The target was the DUF4254 domain-containing protein of Nocardia cyriacigeorgica.

Target sequence: MITLPSKDLVLAACAGSVRQPHPVLEAAHELAALHAAQTEASPVAMAESNSHRAILRQRIDRWVSSSMPPPLGAAYMHTETMGCVIDRLARFSVLARAELANGCRPWELHFAWHRLSEVALGYGDLSHELRLGTRRLPDFSGHPD

Starting antibody Fv, with heavy (HC) and light (LC) chains each numbered sequentially: VH: QVQLQESGPGLVKPSETLSLTCTVSGFNVGYSSLHWVRQAPGKGLEWLGVITSFEETIYNTPFTSRLTISVDTSKNQFSLKLSSVTAADTAVYYCARRASGVILHWGQGTLVTVSS VL: EIVLTQSPDFQSVTPKEKVTITCRASQSVDTDLHWYQQKPDQSPKLLIKHASELQSGIPSRFSGSGSGTDFTLTINSLEAEDAATYYCQQSEEPPLTFGQGTKLEIK

Predicted starting complex, target first:
């Protein structure tokens, strides 16, 4: 049984480099491509992208549910799903690369990479706690969006 | 075509909260750096603050305790709230978008008057 | 906070003449200095970005130069439609700041 990928592997997948076969890495890669296309997308294209990202988030959540150990009796409830965490990481990864490509000032780049690093660290911590069973995820599977 | 449009009450009483919404088209607020700028009658332009696409806010120093800039991605809108207003806050308020490293796209502006 | 000081505050000019407006920064802004035009009852319009890059759709009679602390906006053959107030603006560091403005009128 394979485990959750490292934050560095997830960030690489968001950048276009899926370094090993893994359903979470493949979904992260697709999420990043969808975010990259959205900056000036039409309302129709935006709605289609949002629907596709919802499918990808659900795919991540199903894999986590089937692949991580059951929570311990004292496990803490997390506030969002792993699909949402990875979707946010993909969005911030794409945005941070766009800032770098635009020759932004150091203060702009600082804010971009600070936020990306915080979400990446949060993913790593959540992944660790899920492997130990010390944290559990909410189930929003019946909720649209 | 990128467009921005400010909306909100044109008259606000002293000590109350000034609240404006910017409705946009041609871009997505969740992927943009979004600014508020104001101009008192007969005066120059004053930068109020920005909310980045990473949800970080930076406010001009005199406004740090009174100003809130927020975004609503579901409505493709962003907003400004300025609390405890006085007559000195009477101005035309502009919403604006950064593109190509510069504030490029501006709304038409809306006059807000603070008066008893 | 970086203070931008423009000169002159006001200038009455004849059509076809060359106009020069200066902007001095209280500390270096590298080339992160931009120029805006504002006509009465209108929003600002970007003319020049990053000190010298002409914005798309702006007539070639407008040009910008400078780096560090001293910057210049030039209108090489003034037209009647150029009567407006001109602002420099820096984006080198927050808070973003504007110059006080230079008002151009046609004689």
């Amino acid at each position: 049984m394979i485990t959750l990928p490292s934050k560095d592997l997830v960030l690489a997948a968001c950048a276009g480099s899926v370094r090993q076969p893994h359903p979470v890495l493949e979904a992260a890669h697709e999420l990043a491509a969808l975010h990259a296309a959205q900056t000036e997308a039409s309302p129709v294209a935006m709605a289609e992208s949002n629907s596709h990202r919802a499918i990808l988030r659900q795919r991540i959540d199903r894999w986590v549910s089937s692949s991580m150990p059951p929570p311990l009796g004292a496990a803490y409830m997390h506030t969002e799903t792993m699909g949402c965490v990875i979707d946010r990481l993909a969005r911030f990864s794409v945005l941070a690369r766009a800032e770098l490509a635009n020759g932004c000032r150091p203060w702009e780049l600082h804010f971009a990479w600070h936020r990306l690093s915080e979400v990446a660290l949060g993913y790593g911590d959540l992944s660790h706690e899920l492997r130990l069973g010390t944290r559990r995820l909410p189930d929003f599977s019946g909720h649209p969006d | 075509q990128v467009q921005l449009q400010e909306s909100g009450p044109g008259l606000v009483k002293p000590s109350e909260t000034l609240s404006l919404t910017c409705t946009v088209s041609g871009f997505n607020v969740g992927y943009s750096s979004l600014h508020w700028v104001r101009q008192a009658p007969g005066k120059g332009l004053e930068w109020l603050g920005v909310i980045t696409s990473f949800e970080e806010t930076i406010y001009n120093t005199p406004f740090t305790s009174r100003l809130t800039i927020s975004v609503d991605t579901s409505k493709n809108q962003f907003s400004l709230k300025l609390s405890s207003v006085t007559a000195a806050d009477t101005a035309v308020y502009y919403c604006a978008r950064r593109a190509s490293g510069v504030i490029l796209h501006w709304g038409q502006g809306t006059l807000v008057t603070v008066s008893s | 906070e970086i203070v931008l000081t423009q000169s002159p505050d006001f200038q009455s000019v004849t059509p076809k003449e060359k106009v020069t407006i200066t902007c001095r920064a209280s500390q270096s802004v590298d080339t992160d200095l931009h120029w805006y035009q504002q006509k009465p009852d209108q929003s600002p319009k970007l003319l020049i970005k990053h000190a010298s890059e002409l914005q798309s759709g702006i007539p070639s009679r407008f040009s910008g130069s400078g780096s560090g602390t001293d910057f210049t906006l030039t209108i090489n053959s003034l037209e009647a439609e150029d009567a407006a107030t001109y602002y420099c603006q820096q984006s080198e560091e927050p808070p973003l700041t504007f110059g006080q403005g230079t008002k151009l009128e046609i004689k």

All structures and binding effects described here, however plausible, were computed rather than measured.

The first round combined HC N28M and Y31Q with LC D30E and D32Q. HC Asn28 had hydrogen-bonded to the target backbone at Gln38 and Thr39, while HC Tyr31 bonded to target His35 and lay against Gln38, Thr39, Arg91 and Leu95. LC Asp32 had paired with target Arg105, which LC Asp30 only grazed. The modelled interface deteriorated sharply. HC Met28 lost the backbone bonds, HC Gln31 made only a bond to target Gln38, and the salt bridge passed to LC Glu30. Loss of the aromatic packing probably contributed, although no mutation was isolated.

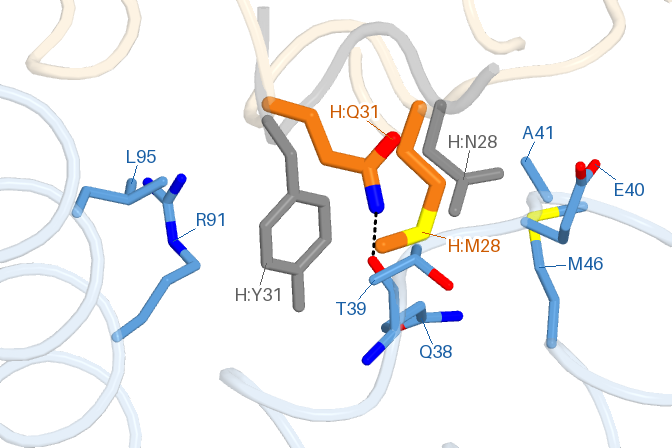
HC Y31Q and N28M near target Gln38, Thr39 and Met46, with old side chains gray, new ones orange and target residues blue. Only one of the repeated predictions is pictured each time, with dashes for its possible hydrogen bonds; the text goes by what most predictions agree on, which may be fewer bonds.

Round two made HC E56D, shortening a side chain that rested on target Phe111 and formed a salt bridge with Arg115. Predicted affinity was higher, and this design became the reference. HC Asp56 kept both interactions but packed less against the arginine, while HC Phe54 and Glu55 lost polar contacts. The contacts did not explain the gain.

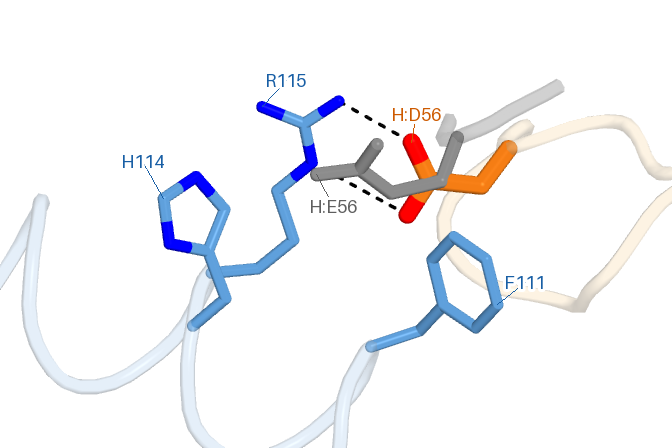
HC E56D beside target Phe111, His114 and Arg115.

In round three, LC S91D replaced a serine whose backbone hydrogen-bonded to target Trp107. The mutation was predicted to be harmless, but was not retained. The bond persisted, as might be expected of a main-chain contact.

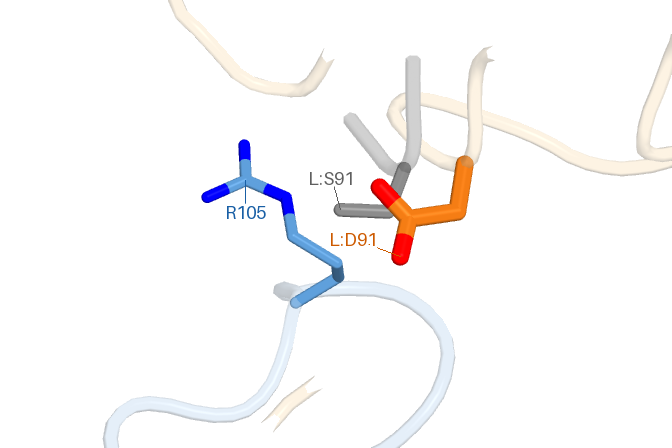
LC S91D beside target Arg105.

Round four introduced HC G101S where glycine had just brushed target Asn102. Predicted affinity hardly moved, and the reference stood. The serine only skimmed target residues Asn102 to Arg105 and Glu108, apparently too lightly to help.

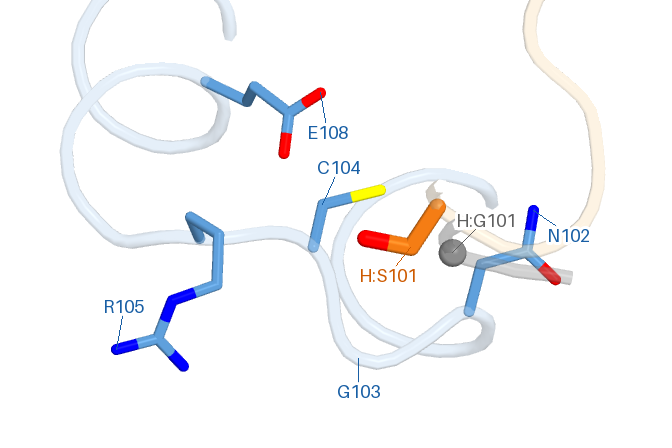
HC G101S with target Asn102 to Arg105 and Glu108.

Round five joined HC S33W, S53P and G101S to LC E92H. HC Ser33 had lacked a stable partner, HC Ser53 met target Arg91 and Leu95, HC Gly101 scarcely reached the target, and LC Glu92 paired with target Arg105. The modelled interface improved, and all four mutations entered the reference. HC Trp33 hydrogen-bonded to target Glu99 and lay against Trp107 and Glu108, the latter also bonding to HC Ser101. HC Pro53 preserved the earlier contacts, whereas LC His92 gave up the salt bridge. The indole, offering both a broad face and a hydrogen-bond donor, was a plausible but unproven source of the gain.

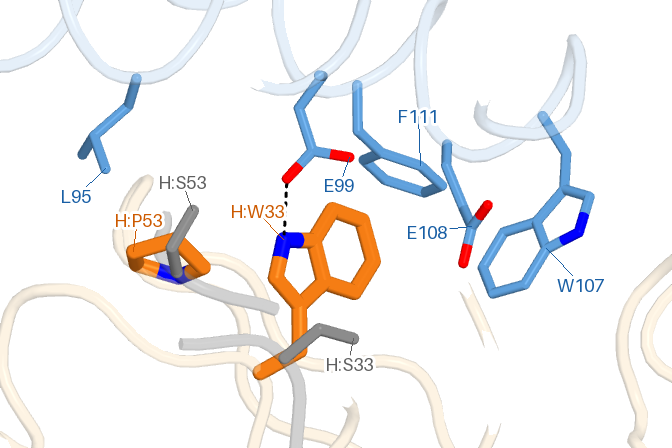
HC S53P and S33W among target Leu95, Glu99, Trp107 and Glu108.

Round six combined HC W33N, D56E and S101G with LC S91D. The HC sites had engaged target Glu99, Arg115 and Glu108, respectively, and the LC site Trp107. Predicted affinity was lower, so the set was dropped. HC Asn33 still bonded to target Glu99 but lacked the ring's packing, and HC Gly101 lost contact. The smaller contact surface and the reversal of round two may both have mattered.

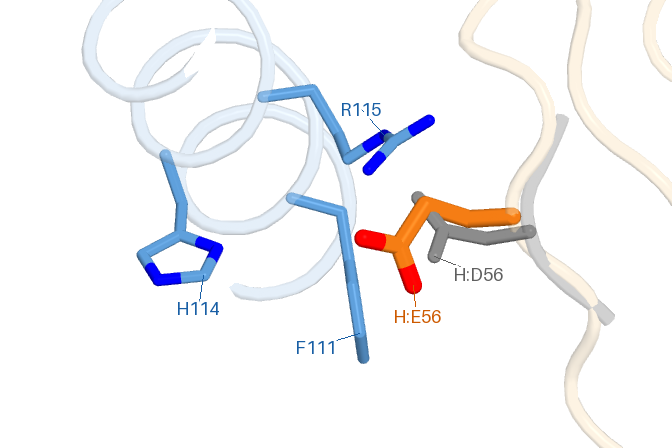
HC D56E beside target Phe111, His114 and Arg115.

HC S100D, in round seven, altered a residue with no lasting target contact. The modelled interface was about as good as before, and the reference was kept. The aspartate likewise found no partner, which probably made its charge irrelevant.

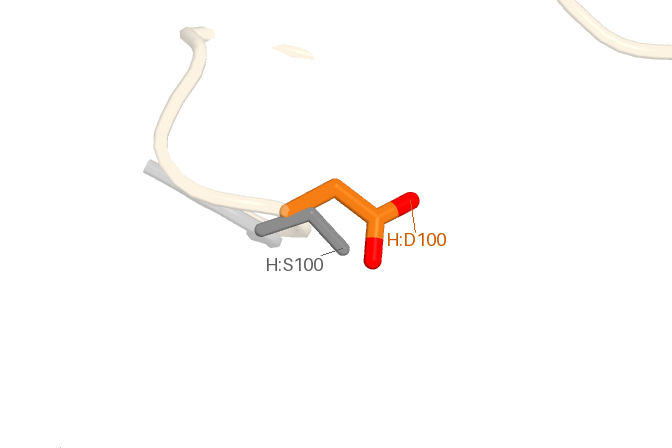
HC S100D, with no target residue near enough to draw.

Round eight comprised HC W33Y, R98K and S101R with LC S91D. HC Arg98 had bridged target Glu99 and Glu108, in the patch around Trp107 that the other three residues also contacted. Together these were predicted to be harmless, though none was adopted. HC Tyr33 retained the bond to target Glu99 and much of the packing, suggesting that another polar aromatic could serve. HC Lys98 held only target Glu108. Both it and HC Arg101 approached the like-charged target Arg105, a cost perhaps offset by that residue's new salt bridge with LC Asp91.

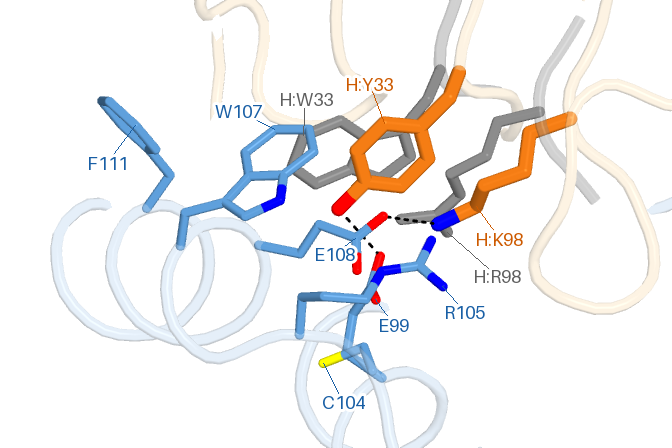
HC W33Y and R98K near target Glu99, Arg105, Trp107 and Glu108.

In round nine, HC F27I, Y31D and R98T accompanied LC D30I. HC Phe27 had grazed target Thr39, HC Tyr31 had spanned target His35 and Leu95, and HC Arg98 had held the two glutamates. LC Asp30 by then paired with target Arg105. The combination was predicted to be harmful and was discarded. HC Asp31 gained a salt bridge to target Arg91 but shed most of the packing, while HC Thr98 and LC Ile30 disengaged. The new ion pair seemingly could not repay these losses.

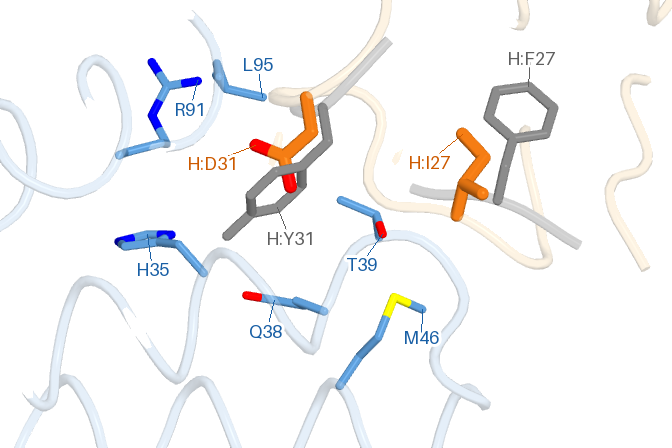
HC Y31D and F27I near target His35, Thr39, Arg91 and Leu95.

Round ten made HC F54Y, on a ring surrounded by target Phe92, Leu95, Ala96, Ala112 and Arg115. Predicted affinity was essentially unchanged, and phenylalanine stayed. The tyrosine traded target Ala96 for Phe111, but its hydroxyl found no bond, suggesting that the ring was what suited this largely nonpolar site.

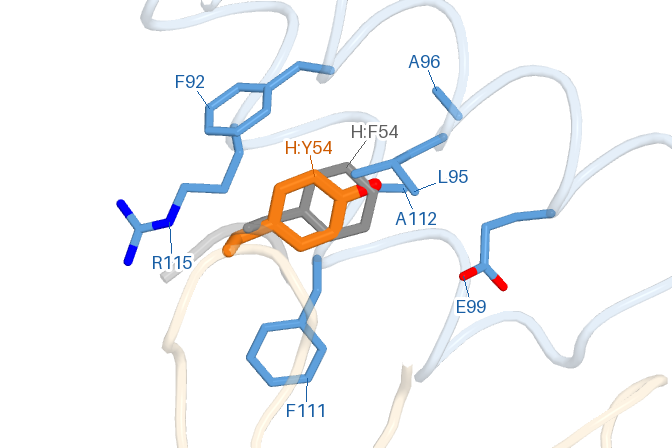
HC F54Y among target Phe92, Leu95, Phe111, Ala112 and Arg115.

Round eleven brought HC F27I, G30N and I58T together with LC E93D. The HC Gly30 backbone had bonded to target Arg91, and HC Ile58 had leaned on target Trp107 and Phe111; the other two sites were marginal. The modelled interface neither improved nor deteriorated, leaving the reference in place. HC Asn30 added a bond to target Arg91, whereas HC Thr58 largely withdrew from the aromatic pair, so the effects may have cancelled.

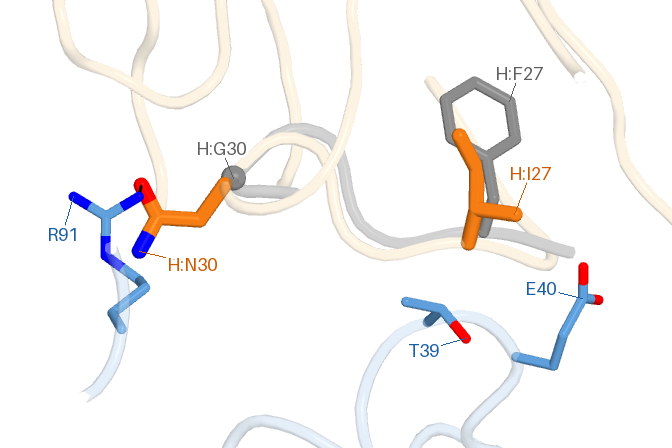
HC G30N and F27I beside target Thr39, Glu40 and Arg91.

In round twelve, HC F27T removed the ring that lightly touched target Thr39. This was predicted to be harmless and was not carried forward. The threonine bonded to that residue's backbone, perhaps merely replacing a bond to water.

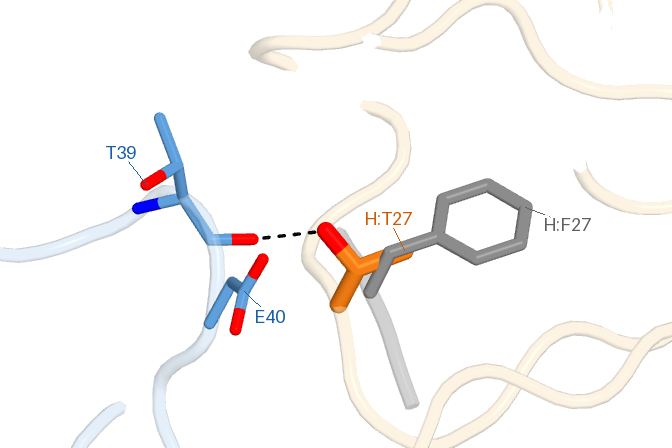
HC F27T beside target Thr39 and Glu40.

Round thirteen made HC Y31F, D56F, R97K and S101I, at residues whose polar partners were target His35, Arg115, Glu40 and Glu108, respectively. Predicted affinity stayed level, and the reference remained. All four side-chain links disappeared, but HC Phe31 kept most of its packing, HC Phe56 lay against target Phe111, His114 and Arg115, and HC Ile101 met target Asn102 and Cys104. Added nonpolar contact may have compensated.

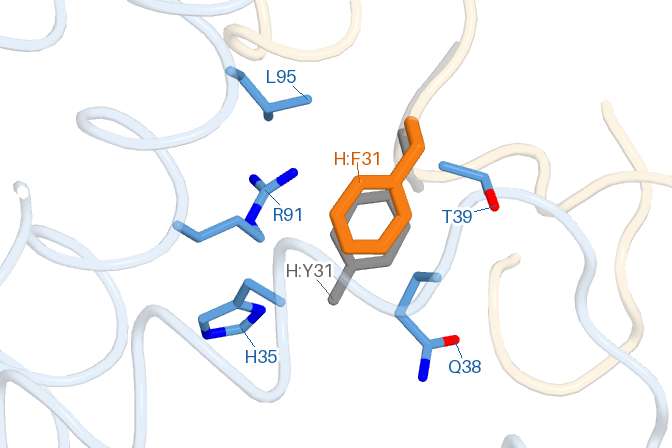
HC Y31F among target His35, Gln38, Thr39, Arg91 and Leu95.

Round fourteen combined HC Y31W, W33Y and S101R with LC E93D. The HC residues had bonded to target His35, Glu99 and Glu108, respectively, while LC Glu93 skimmed target Trp107. Predicted affinity was much lower, and the design was set aside. HC Trp31 reached target Val94 but lost the His35 bond and the packing against Gln38 and Thr39. Because the other mutations had appeared in harmless combinations, suspicion fell on the bulkier ring at HC position 31, though it was never tested alone.

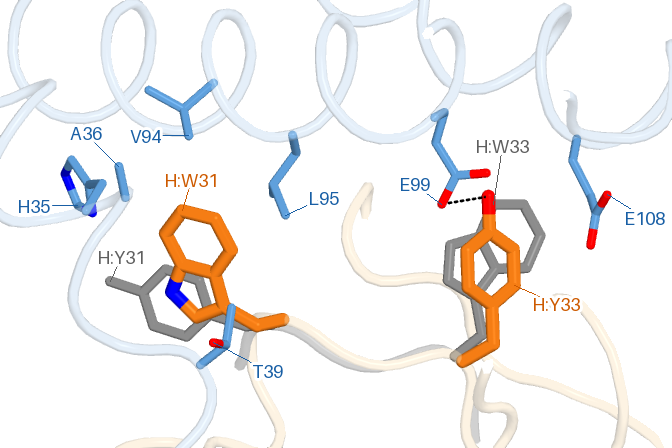
HC Y31W and W33Y near target His35, Val94, Leu95 and Glu99.

Round fifteen paired HC F27W and P53M with LC D32E and P94E. The old residues had, in order, grazed target Thr39, rested on Leu95, formed a salt bridge with Arg105 and lain against Trp107. The modelled interface deteriorated greatly, and nothing was retained. Both new HC residues gained packing, but LC Glu32 lost contact altogether, and HC Ile58 parted from target Trp107. The broken salt bridge and the charge of LC Glu94 against that tryptophan were both possible causes.

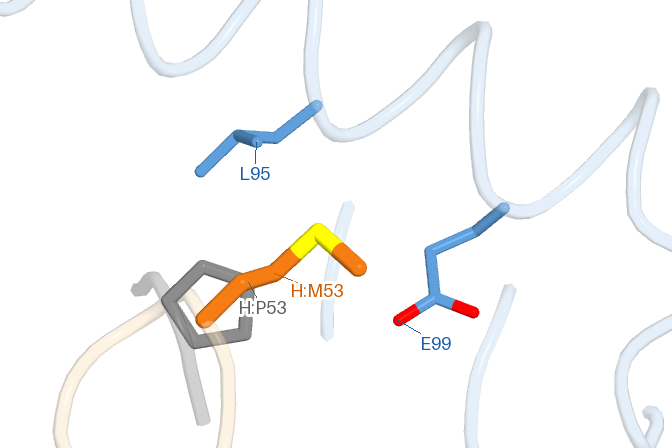
HC P53M beside target Leu95 and Glu99.

The best design was therefore that of round five, carrying HC S33W, S53P, E56D and G101S with LC E92H. Its predicted affinity was far higher than at the start, and its interface was modelled with confidence.

Final sequence: VH: QVQLQESGPGLVKPSETLSLTCTVSGFNVGYSWLHWVRQAPGKGLEWLGVITPFEDTIYNTPFTSRLTISVDTSKNQFSLKLSSVTAADTAVYYCARRASSVILHWGQGTLVTVSS VL: EIVLTQSPDFQSVTPKEKVTITCRASQSVDTDLHWYQQKPDQSPKLLIKHASELQSGIPSRFSGSGSGTDFTLTINSLEAEDAATYYCQQSHEPPLTFGQGTKLEIK

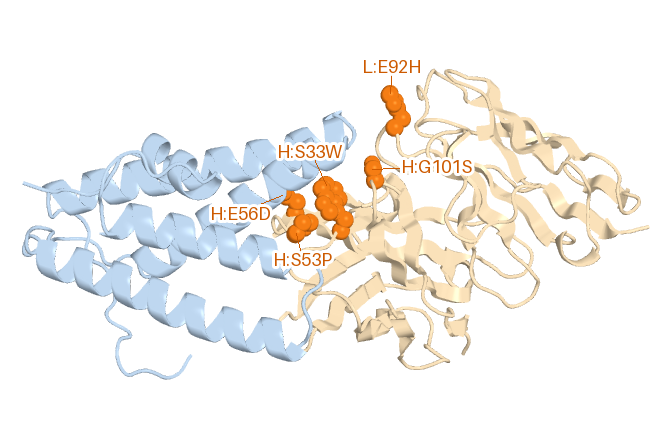
The final complex, with the target pale blue, the binder pale orange and side chains differing from the start as orange spheres.

Overall, the predictions favored an aromatic core: tyrosine or phenylalanine at HC 31 and 54, both against target Leu95, and tryptophan or tyrosine at HC 33, bonding to target Glu99. Around it they favored complementary charges, with a basic residue at HC 98 for target Glu108 and aspartate at LC 32 for target Arg105. At HC 56, facing target Arg115, aspartate was preferred to glutamate, although phenylalanine was tolerated in combination. HC Ile58 and LC Pro94 gave target Trp107 nonpolar neighbors, while single mutations at HC 27 and 100 mattered little. The predictions disfavored designs with glutamine, aspartate or tryptophan at HC 31, asparagine at HC 33, threonine at HC 98, methionine at HC 53, or replacements of LC Asp32 and Pro94, though each of these cautions rested on mutations made in groups.